Scientist: The target is a peptidase C1A papain C-terminal domain-containing protein from Pentapetalae.

Target sequence: MVPKNDEEALLKAAANQPVSVALEGTGRDFQLYSGGVFTGDCGNSLTHAATIVGYGTSEEGLNYWLIKNSWGETWGENGYMRIQRNVETQGGLCGIAMKASYPIA

Starting minibinder: MKKLSKEDLKEVKEIAKDYEEVDVVFDIKDSNSNAKVLGRKKGELEFHPLATVKPTDEAAEDISDKNFKIDVIKLDGFLIITLER

Co-folded model of the target and the binder:
């Protein structure tokens, strides 16, 4: 279990393995995402699951999580999404840091 | 470029036999990090963490396989190999 509402703990977990997360995926901006680092409107109703596979900083200087979504390769960036990381909201953008876990090897 | 060795590619293909799609994600910015393996079974929507694999500078020259649709995605500082049945 990754500590809730702690994007630093989430980053340490994501550095070592993929991390299962829950997030709000029902918003219009999220569903229409087509590329770039997502910074759109999002709440924290954990209606959707995805997997963090990495993180980084874009050329424009935006910190992001790289996630694999379950909506096929035509959504987002070949089925992936870069979503803003280290936002002011305690649970992260779309609640991405509210319910994270990974298998213990 | 960080890629799978011949042995690791064989291992990933064995894992992929049990899954509808398997993705292998390399962080090109961190040459010491392991590649991350995730997969989705037939009839499931979610991808799940499966494994990590040590990257190598020696890459398999031919990753094609008649049992899988294999694609390579380059995304910012990441290289992603997808294996789909």
């Amino acid at each position: 279990m990754v500590p809730k509402n702690d994007e630093e703990a989430l980053l340490k977990a994501a550095a070592n393995q993929p991390v299962s997360v829950a997030l709000e995926g029902t918003g219009r901006d999220f569903q229409l995402y087509s590329g770039g680092v997502f910074t759109g409107d999002c709440g924290n109703s954990l209606t959707h699951a995805a997997t963090i596979v990495g993180y980084g900083t874009s050329e424009e200087g935006l910190n992001y999580w790289l996630i694999k979504n379950s909506w096929g390769e035509t959504w987002g960036e070949n089925g992936y999404m870069r979503i803003q990381r280290n936002v002011e909201t305690q649970g992260g953008l779309c609640g991405i840091a509210m319910k994270a876990s990974y298998p213990i090897a | 470029m960080k890629k799978l060795s011949k042995e690791d590619l064989k291992e990933v293909k064995e894992i992929a036999k049990d899954y509808e799609e398997v993705d292998v994600v390399f962080d090109i910015k961190d040459s010491n990090s392991n590649a991350k393996v995730l997969g989705r079974k037939k009839g499931e929507l979610e991808f799940h963490p499966l494994a990590t694999v040590k990257p190598t500078d020696e890459a398999a020259e031919d990753i094609s396989d008649k049992n899988f649709k294999i694609d390579v995605i380059k995304l910012d500082g990441f290289l992603i190999i997808t294996l789909e049945r």

Colleague: All structures and outcomes here are model-based predictions, untested by experiment.

Scientist: In the binder, Lys36 hydrogen-bonds to the backbone of target Ala14 and lies against Gln17, Pro18 and Val53. Leu45 grazes target Ser70, while Phe47 contacts target Lys68 and bonds through its backbone to Thr51. Does K36R/L45H/F47L hurt binding?

Colleague: Yes, it is predicted to. Arg36 adds a backbone bond to target Ala15 but leaves Val53, and binder Leu38 loses target Thr51 and Lys68. His45 and Leu47 keep the old contacts. The lost packing may outweigh the added bond.

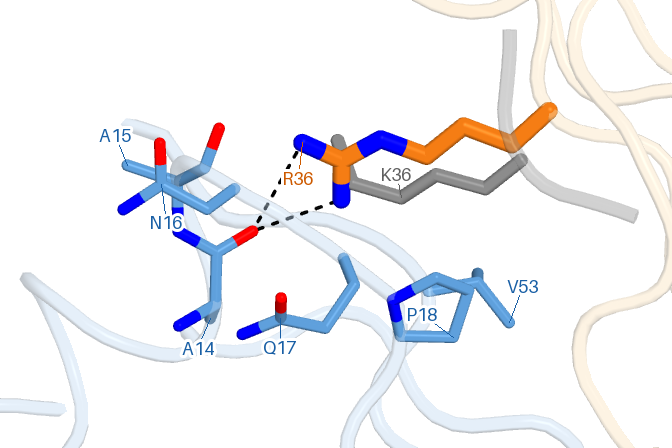
K36R beside target Ala14, Ala15, Pro18 and Val53, with the old side chain gray, the new one orange and target residues blue. Only one of the repeated predictions is pictured each time, with dashes for its possible hydrogen bonds; the description keeps to bonds found in a majority of the models.

Scientist: Binder Asp23 forms a salt bridge with target Lys68 and a hydrogen bond with Tyr80. Binder Pro49, like Lys36, rests on target Pro18, and also touches Pro103. What happens to binding in the D23L/K36V/P49V variant?

Colleague: It likely drops sharply, and no reliable complex emerges. Leucine can make neither of the aspartate's polar interactions, a plausible cause, though both valines could contribute.

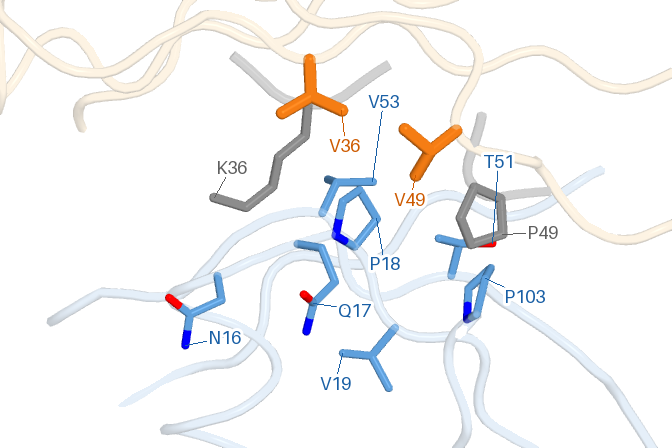
K36V and P49V near target Gln17, Pro18, Val53 and Pro103.

Scientist: Binder Thr52 touches target Gln17, as Lys36 does, and Phe47 lies against target Lys68. Explain briefly how K36L/F47T/T52G changes binding.

Colleague: It severely erodes predicted binding, and the binder shifts. Leu36 keeps only target Pro18 and Val53, Thr47 trades Thr51 and Lys68 for Pro18, and Gly52 makes no stable contact. Smaller side chains and lost hydrogen bonds probably loosen this edge.

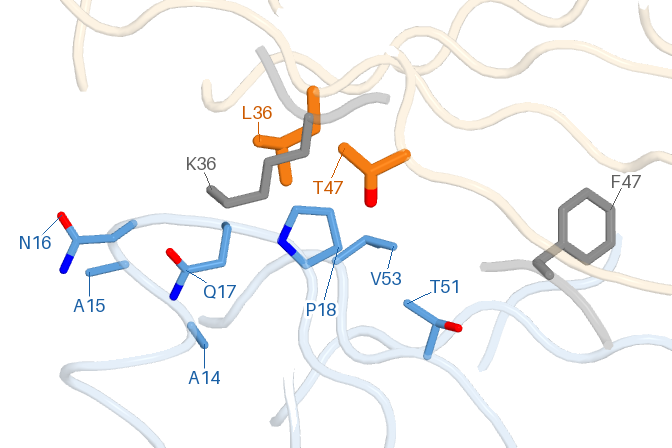
K36L and F47T near target Ala14, Pro18, Thr51 and Val53.

Scientist: Binder Phe78 covers target Gly54, Tyr55, Tyr64 and Leu66, Glu46 touches target Ala49, and Asp23 pairs with target Lys68. Does D23Q/E46R/F78V hurt binding?

Colleague: Yes, badly in the model, which finds no convincing arrangement. Glutamine lacks the charge for a salt bridge, and valine is probably too small to replace the ring. The charge reversal's share is unknown.

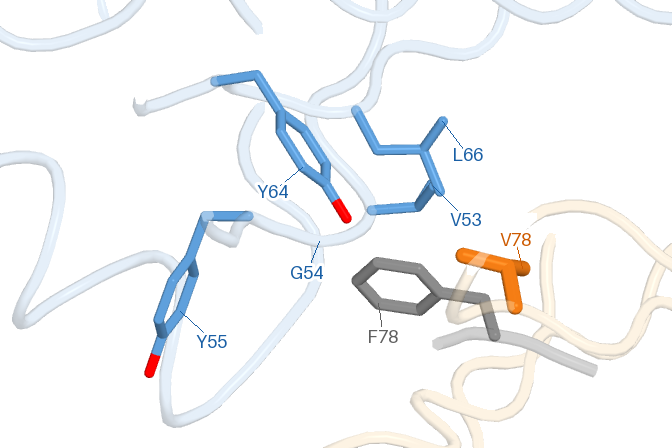
F78V near target Gly54, Tyr55, Tyr64 and Leu66.

Scientist: Binder Ile63 has no lasting target contact, whereas Lys36 sits by target Pro18 and Phe78 by target Leu66. What happens to binding in the K36F/I63L/F78L variant?

Colleague: It likely falls steeply. Phe36 lies on target Asn16, Gln17 and Pro18 without the Ala14 bond, and Leu63 stays off the interface. Leu78 retains only target Leu66, suggesting that this patch needs a broader side chain.

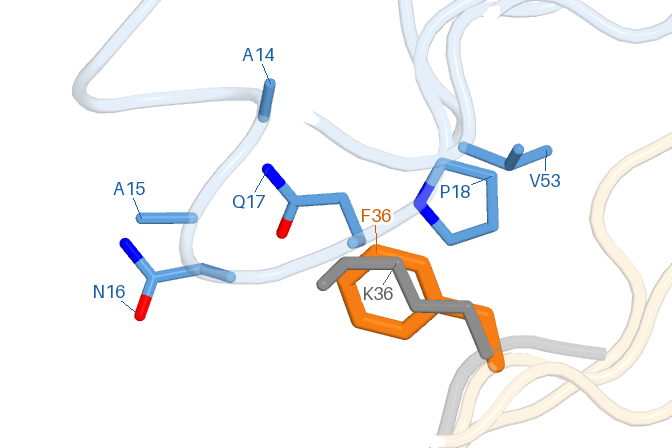
K36F near target Ala14, Asn16, Gln17 and Pro18.

Scientist: Binder Lys29 skims target Tyr55, Gly56 and Tyr64, Ile73 touches target Asn78, and Asp23 links target Lys68 and Tyr80. How does D23W/K29L/I73V change binding?

Colleague: It greatly weakens predicted binding, leaving no trustworthy pose. Tryptophan puts a bulky, uncharged ring at a charged site. Each variant so far without the acid at 23 fares this way, though always with other mutations present.

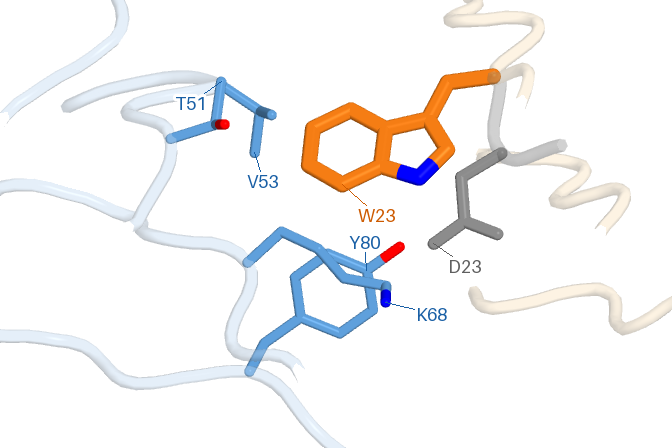
D23W near target Thr51, Val53, Lys68 and Tyr80.

Scientist: Binder Val25 and Lys36 both touch target Val53, and Phe78 covers the patch around target Leu66. Does V25L/K36Y/F78V hurt binding?

Colleague: Yes, heavily, by prediction, and the binder's placement is uncertain. Shrinking Phe78 is again a suspect, and the new leucine and tyrosine might crowd target Val53, but there are no dependable contacts to check.

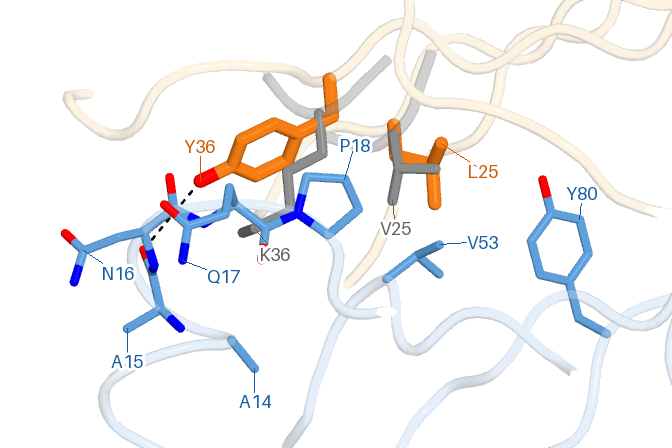
K36Y and V25L near target Pro18, Val53 and Tyr80.

Scientist: Binder Leu75 nestles against target Leu66, Tyr80 and Arg82, Phe78 against target Tyr64 and its neighbours, and Phe47 against target Lys68. What happens to binding in the F47E/L75Y/F78Y variant?

Colleague: It likely goes far down. Glu47 gains a salt bridge with target Lys68, and Tyr78 bonds to the backbone of target Tyr55. But Tyr78 stops packing against target Tyr55 and Tyr64, and Tyr75 leaves target Tyr80. The new polar bonds apparently cannot make up for that.

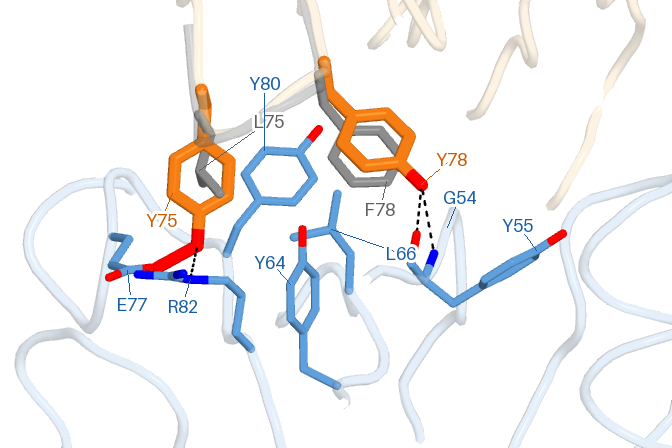
F78Y and L75Y near target Tyr55, Tyr64, Leu66, Tyr80 and Arg82.

Scientist: Binder Leu38 touches target Thr51, Val53 and Lys68, Lys36 bonds to target Ala14, and Leu45 brushes target Ser70. Explain how K36F/L38I/L45E changes binding.

Colleague: It boosts predicted binding, so this becomes the parent sequence. Phe36 spreads over target Ala14, Asn16, Gln17, Pro18 and Val53, Ile38 swaps target Thr51 for Pro18, and Glu45 remains peripheral. The ring and isoleucine may jointly cover this largely nonpolar patch better. K36F also appears in the earlier, much weaker variant with F78L, so its companions matter.

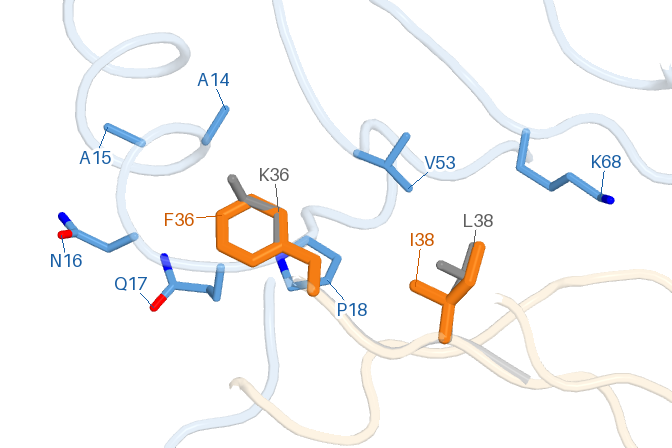
K36F and L38I near target Ala14, Pro18, Val53 and Lys68.

Scientist: Binder Asp76 hydrogen-bonds to target Tyr64 and touches Arg82. Phe47 still meets target Lys68, and Phe78 target Tyr64. Does F47L/D76F/F78Y hurt binding?

Colleague: Yes, the model says so. Leu47 keeps its contacts, but Phe76 lies on target Glu77 and Arg82, and Tyr78 bonds to the backbone of target Tyr55. Neither holds target Tyr64, and binder Leu75 loses target Leu66 and Arg82. Loosening this corner probably explains the decline.

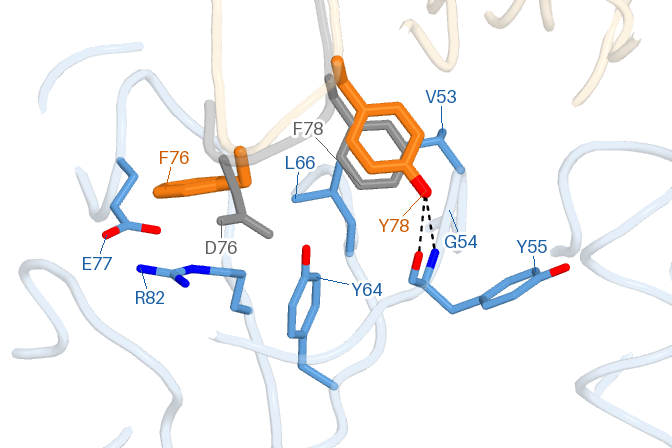
F78Y and D76F near target Tyr55, Tyr64, Glu77 and Arg82.

Scientist: Binder Ile80 rests on target Tyr80, Phe47 on target Lys68, and Lys29 only just reaches target Tyr55. What happens to binding in the K29Y/F47L/I80Y variant?

Colleague: It likely plunges, with no credible bound structure. F47L preserves its contacts in other variants, so I suspect the added tyrosines, perhaps through crowding at binder position 80.

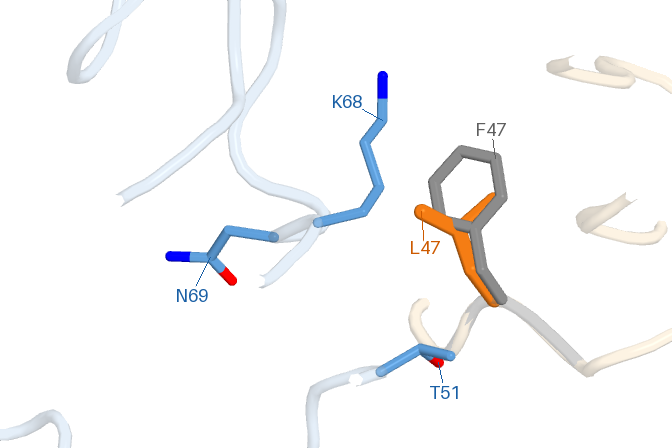
F47L near target Thr51, Lys68 and Asn69.

Scientist: Binder Ile28, Val53 and Gly77 have no consistent contact with the target. How does I28T/V53L/G77K change binding?

Colleague: It strengthens predicted binding and becomes the new parent sequence. Lys77 hydrogen-bonds to the backbone of target Tyr55, although binder Asp76 no longer packs against target Tyr64. The long lysine plausibly extends the interface, but Thr28 and Leu53, still away from the target, could help indirectly.

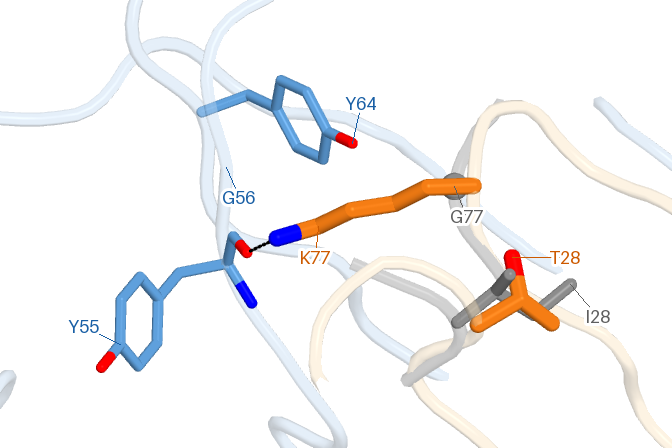
G77K and I28T near target Tyr55, Gly56 and Tyr64.

Scientist: Binder Glu21 forms a salt bridge with target Lys68, which Phe47 also touches, and Phe78 lies on target Leu66 and Tyr64. Does E21S/F47K/F78W hurt binding?

Colleague: Yes, predicted binding weakens. Ser21 loses contact, Lys47 puts positive charge beside target Lys68, and binder Asp23 loses its salt bridge too. Trp78 hydrogen-bonds to target Tyr64, but binder Leu75 leaves target Leu66 and Tyr80. Both repulsion and disturbed packing may contribute.

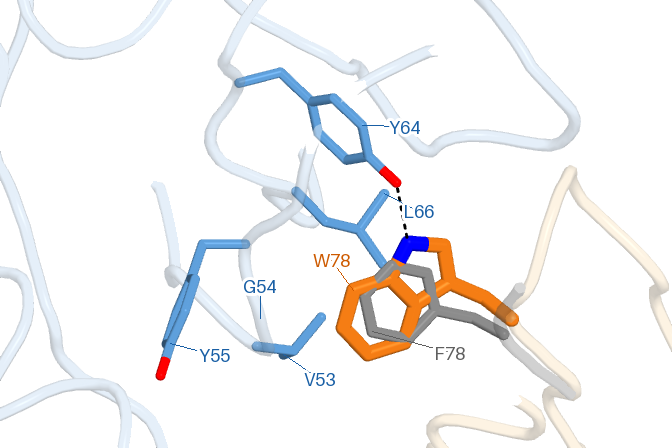
F78W near target Gly54, Tyr55, Tyr64 and Leu66.

Scientist: Binder Asp23 and Phe47 both meet target Lys68, while Phe78 spans target Gly54, Tyr55, Tyr64 and Leu66. What happens to binding in the D23E/F47R/F78Y variant?

Colleague: It likely goes down. Glu23 preserves the aspartate's bonds, but Arg47 brings like charge to target Lys68, and binder Glu21 loses its salt bridge. Tyr78 again bonds to target Tyr55 while leaving Tyr64. These losses seem likelier causes than the longer acid.

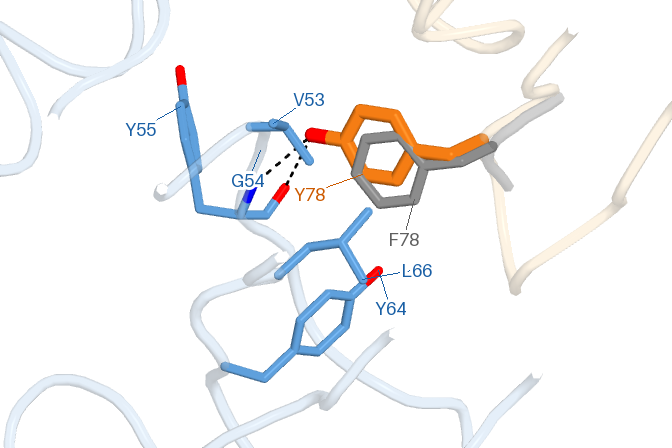
F78Y near target Gly54, Tyr55, Tyr64 and Leu66.

Scientist: Binder Ile38 contacts target Pro18, Val53 and Lys68, Ala51 grazes target Pro18, and Ile73 touches target Asn78. Explain how I38V/A51Q/I73Y changes binding.

Colleague: It leaves predicted binding about as is, and the parent sequence stays. Val38 gives up only target Lys68, while Gln51 and Tyr73 keep their predecessors' contacts. These positions seem to allow some variation in size.

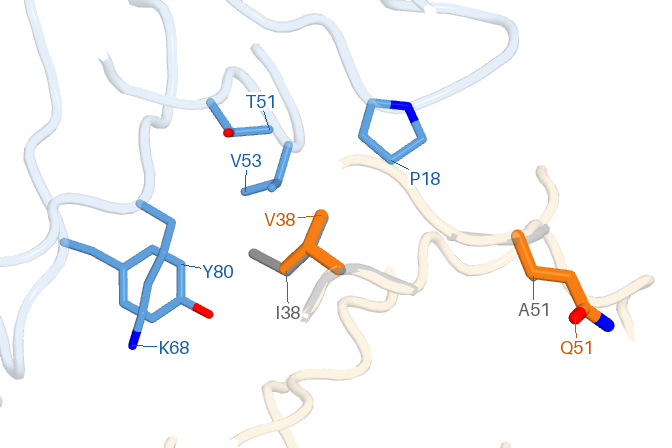
I38V and A51Q near target Pro18, Thr51, Val53 and Lys68.

Scientist: Binder Leu75 contacts target Leu66, Glu77, Tyr80 and Arg82. His48 brushes target Thr51, to which the Phe47 backbone bonds. Does F47M/H48F/L75Y hurt binding?

Colleague: Yes, it is expected to. Met47 keeps the old contacts, Phe48 stays marginal, and Tyr75 adds a hydrogen bond to target Glu77. Binder Asp76 gains a salt bridge with target Arg82, while Phe78 loses target Tyr55. The contacts don't clearly explain the decline.

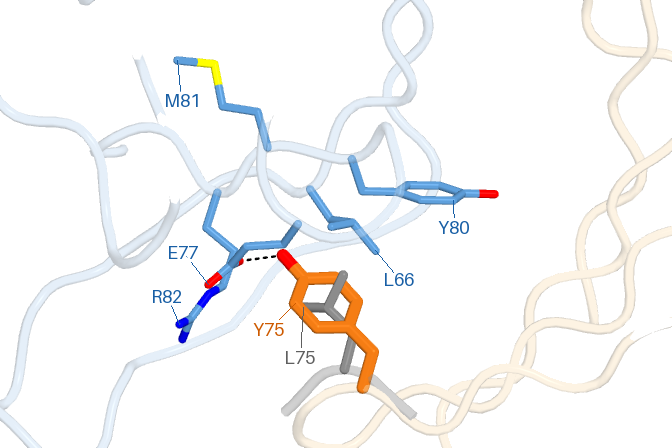
L75Y near target Leu66, Glu77, Tyr80 and Arg82.

Scientist: Which design is best overall?

Colleague: The one combining K36F/L38I/L45E with I28T/V53L/G77K. Its interface is confidently modelled, and it is predicted to bind better than the start.

Final sequence: MKKLSKEDLKEVKEIAKDYEEVDVVFDTKDSNSNAFVIGRKKGEEEFHPLATLKPTDEAAEDISDKNFKIDVIKLDKFLIITLER

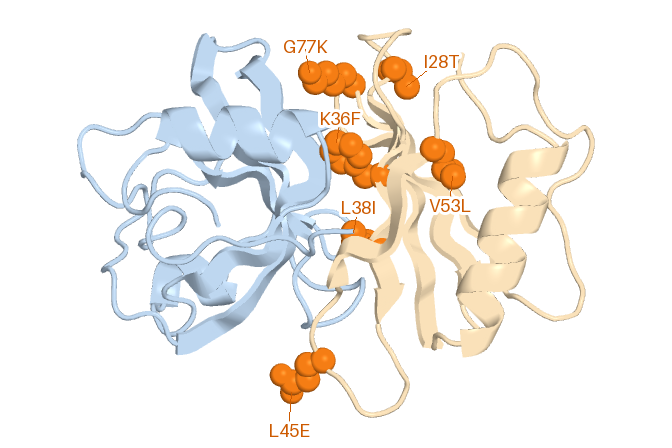
The final complex, with the target pale blue, the binder pale orange and side chains that differ from the start as orange spheres.

Scientist: What does this target want from a binder?

Colleague: The predictions favor acids at binder positions 21 and 23 facing target Lys68, with Asp23 also bonding to target Tyr80. They favor nonpolar cover of target Pro18 and Val53, here from Phe36 and Ile38, supported by Val25 and Pro49. Around target Leu66 and Tyr80, they favor binder Phe78, Leu75 and Ile80, with Asp76 and Lys77 bonding to target Tyr64 and Tyr55. Binder Phe47 suits its place against target Lys68.

They disfavor removing the acid at 23, placing positive charge at 47, shrinking Phe78, or trading its packing for a hydrogen bond. Because the mutations always come in groups, each single-position preference remains an inference.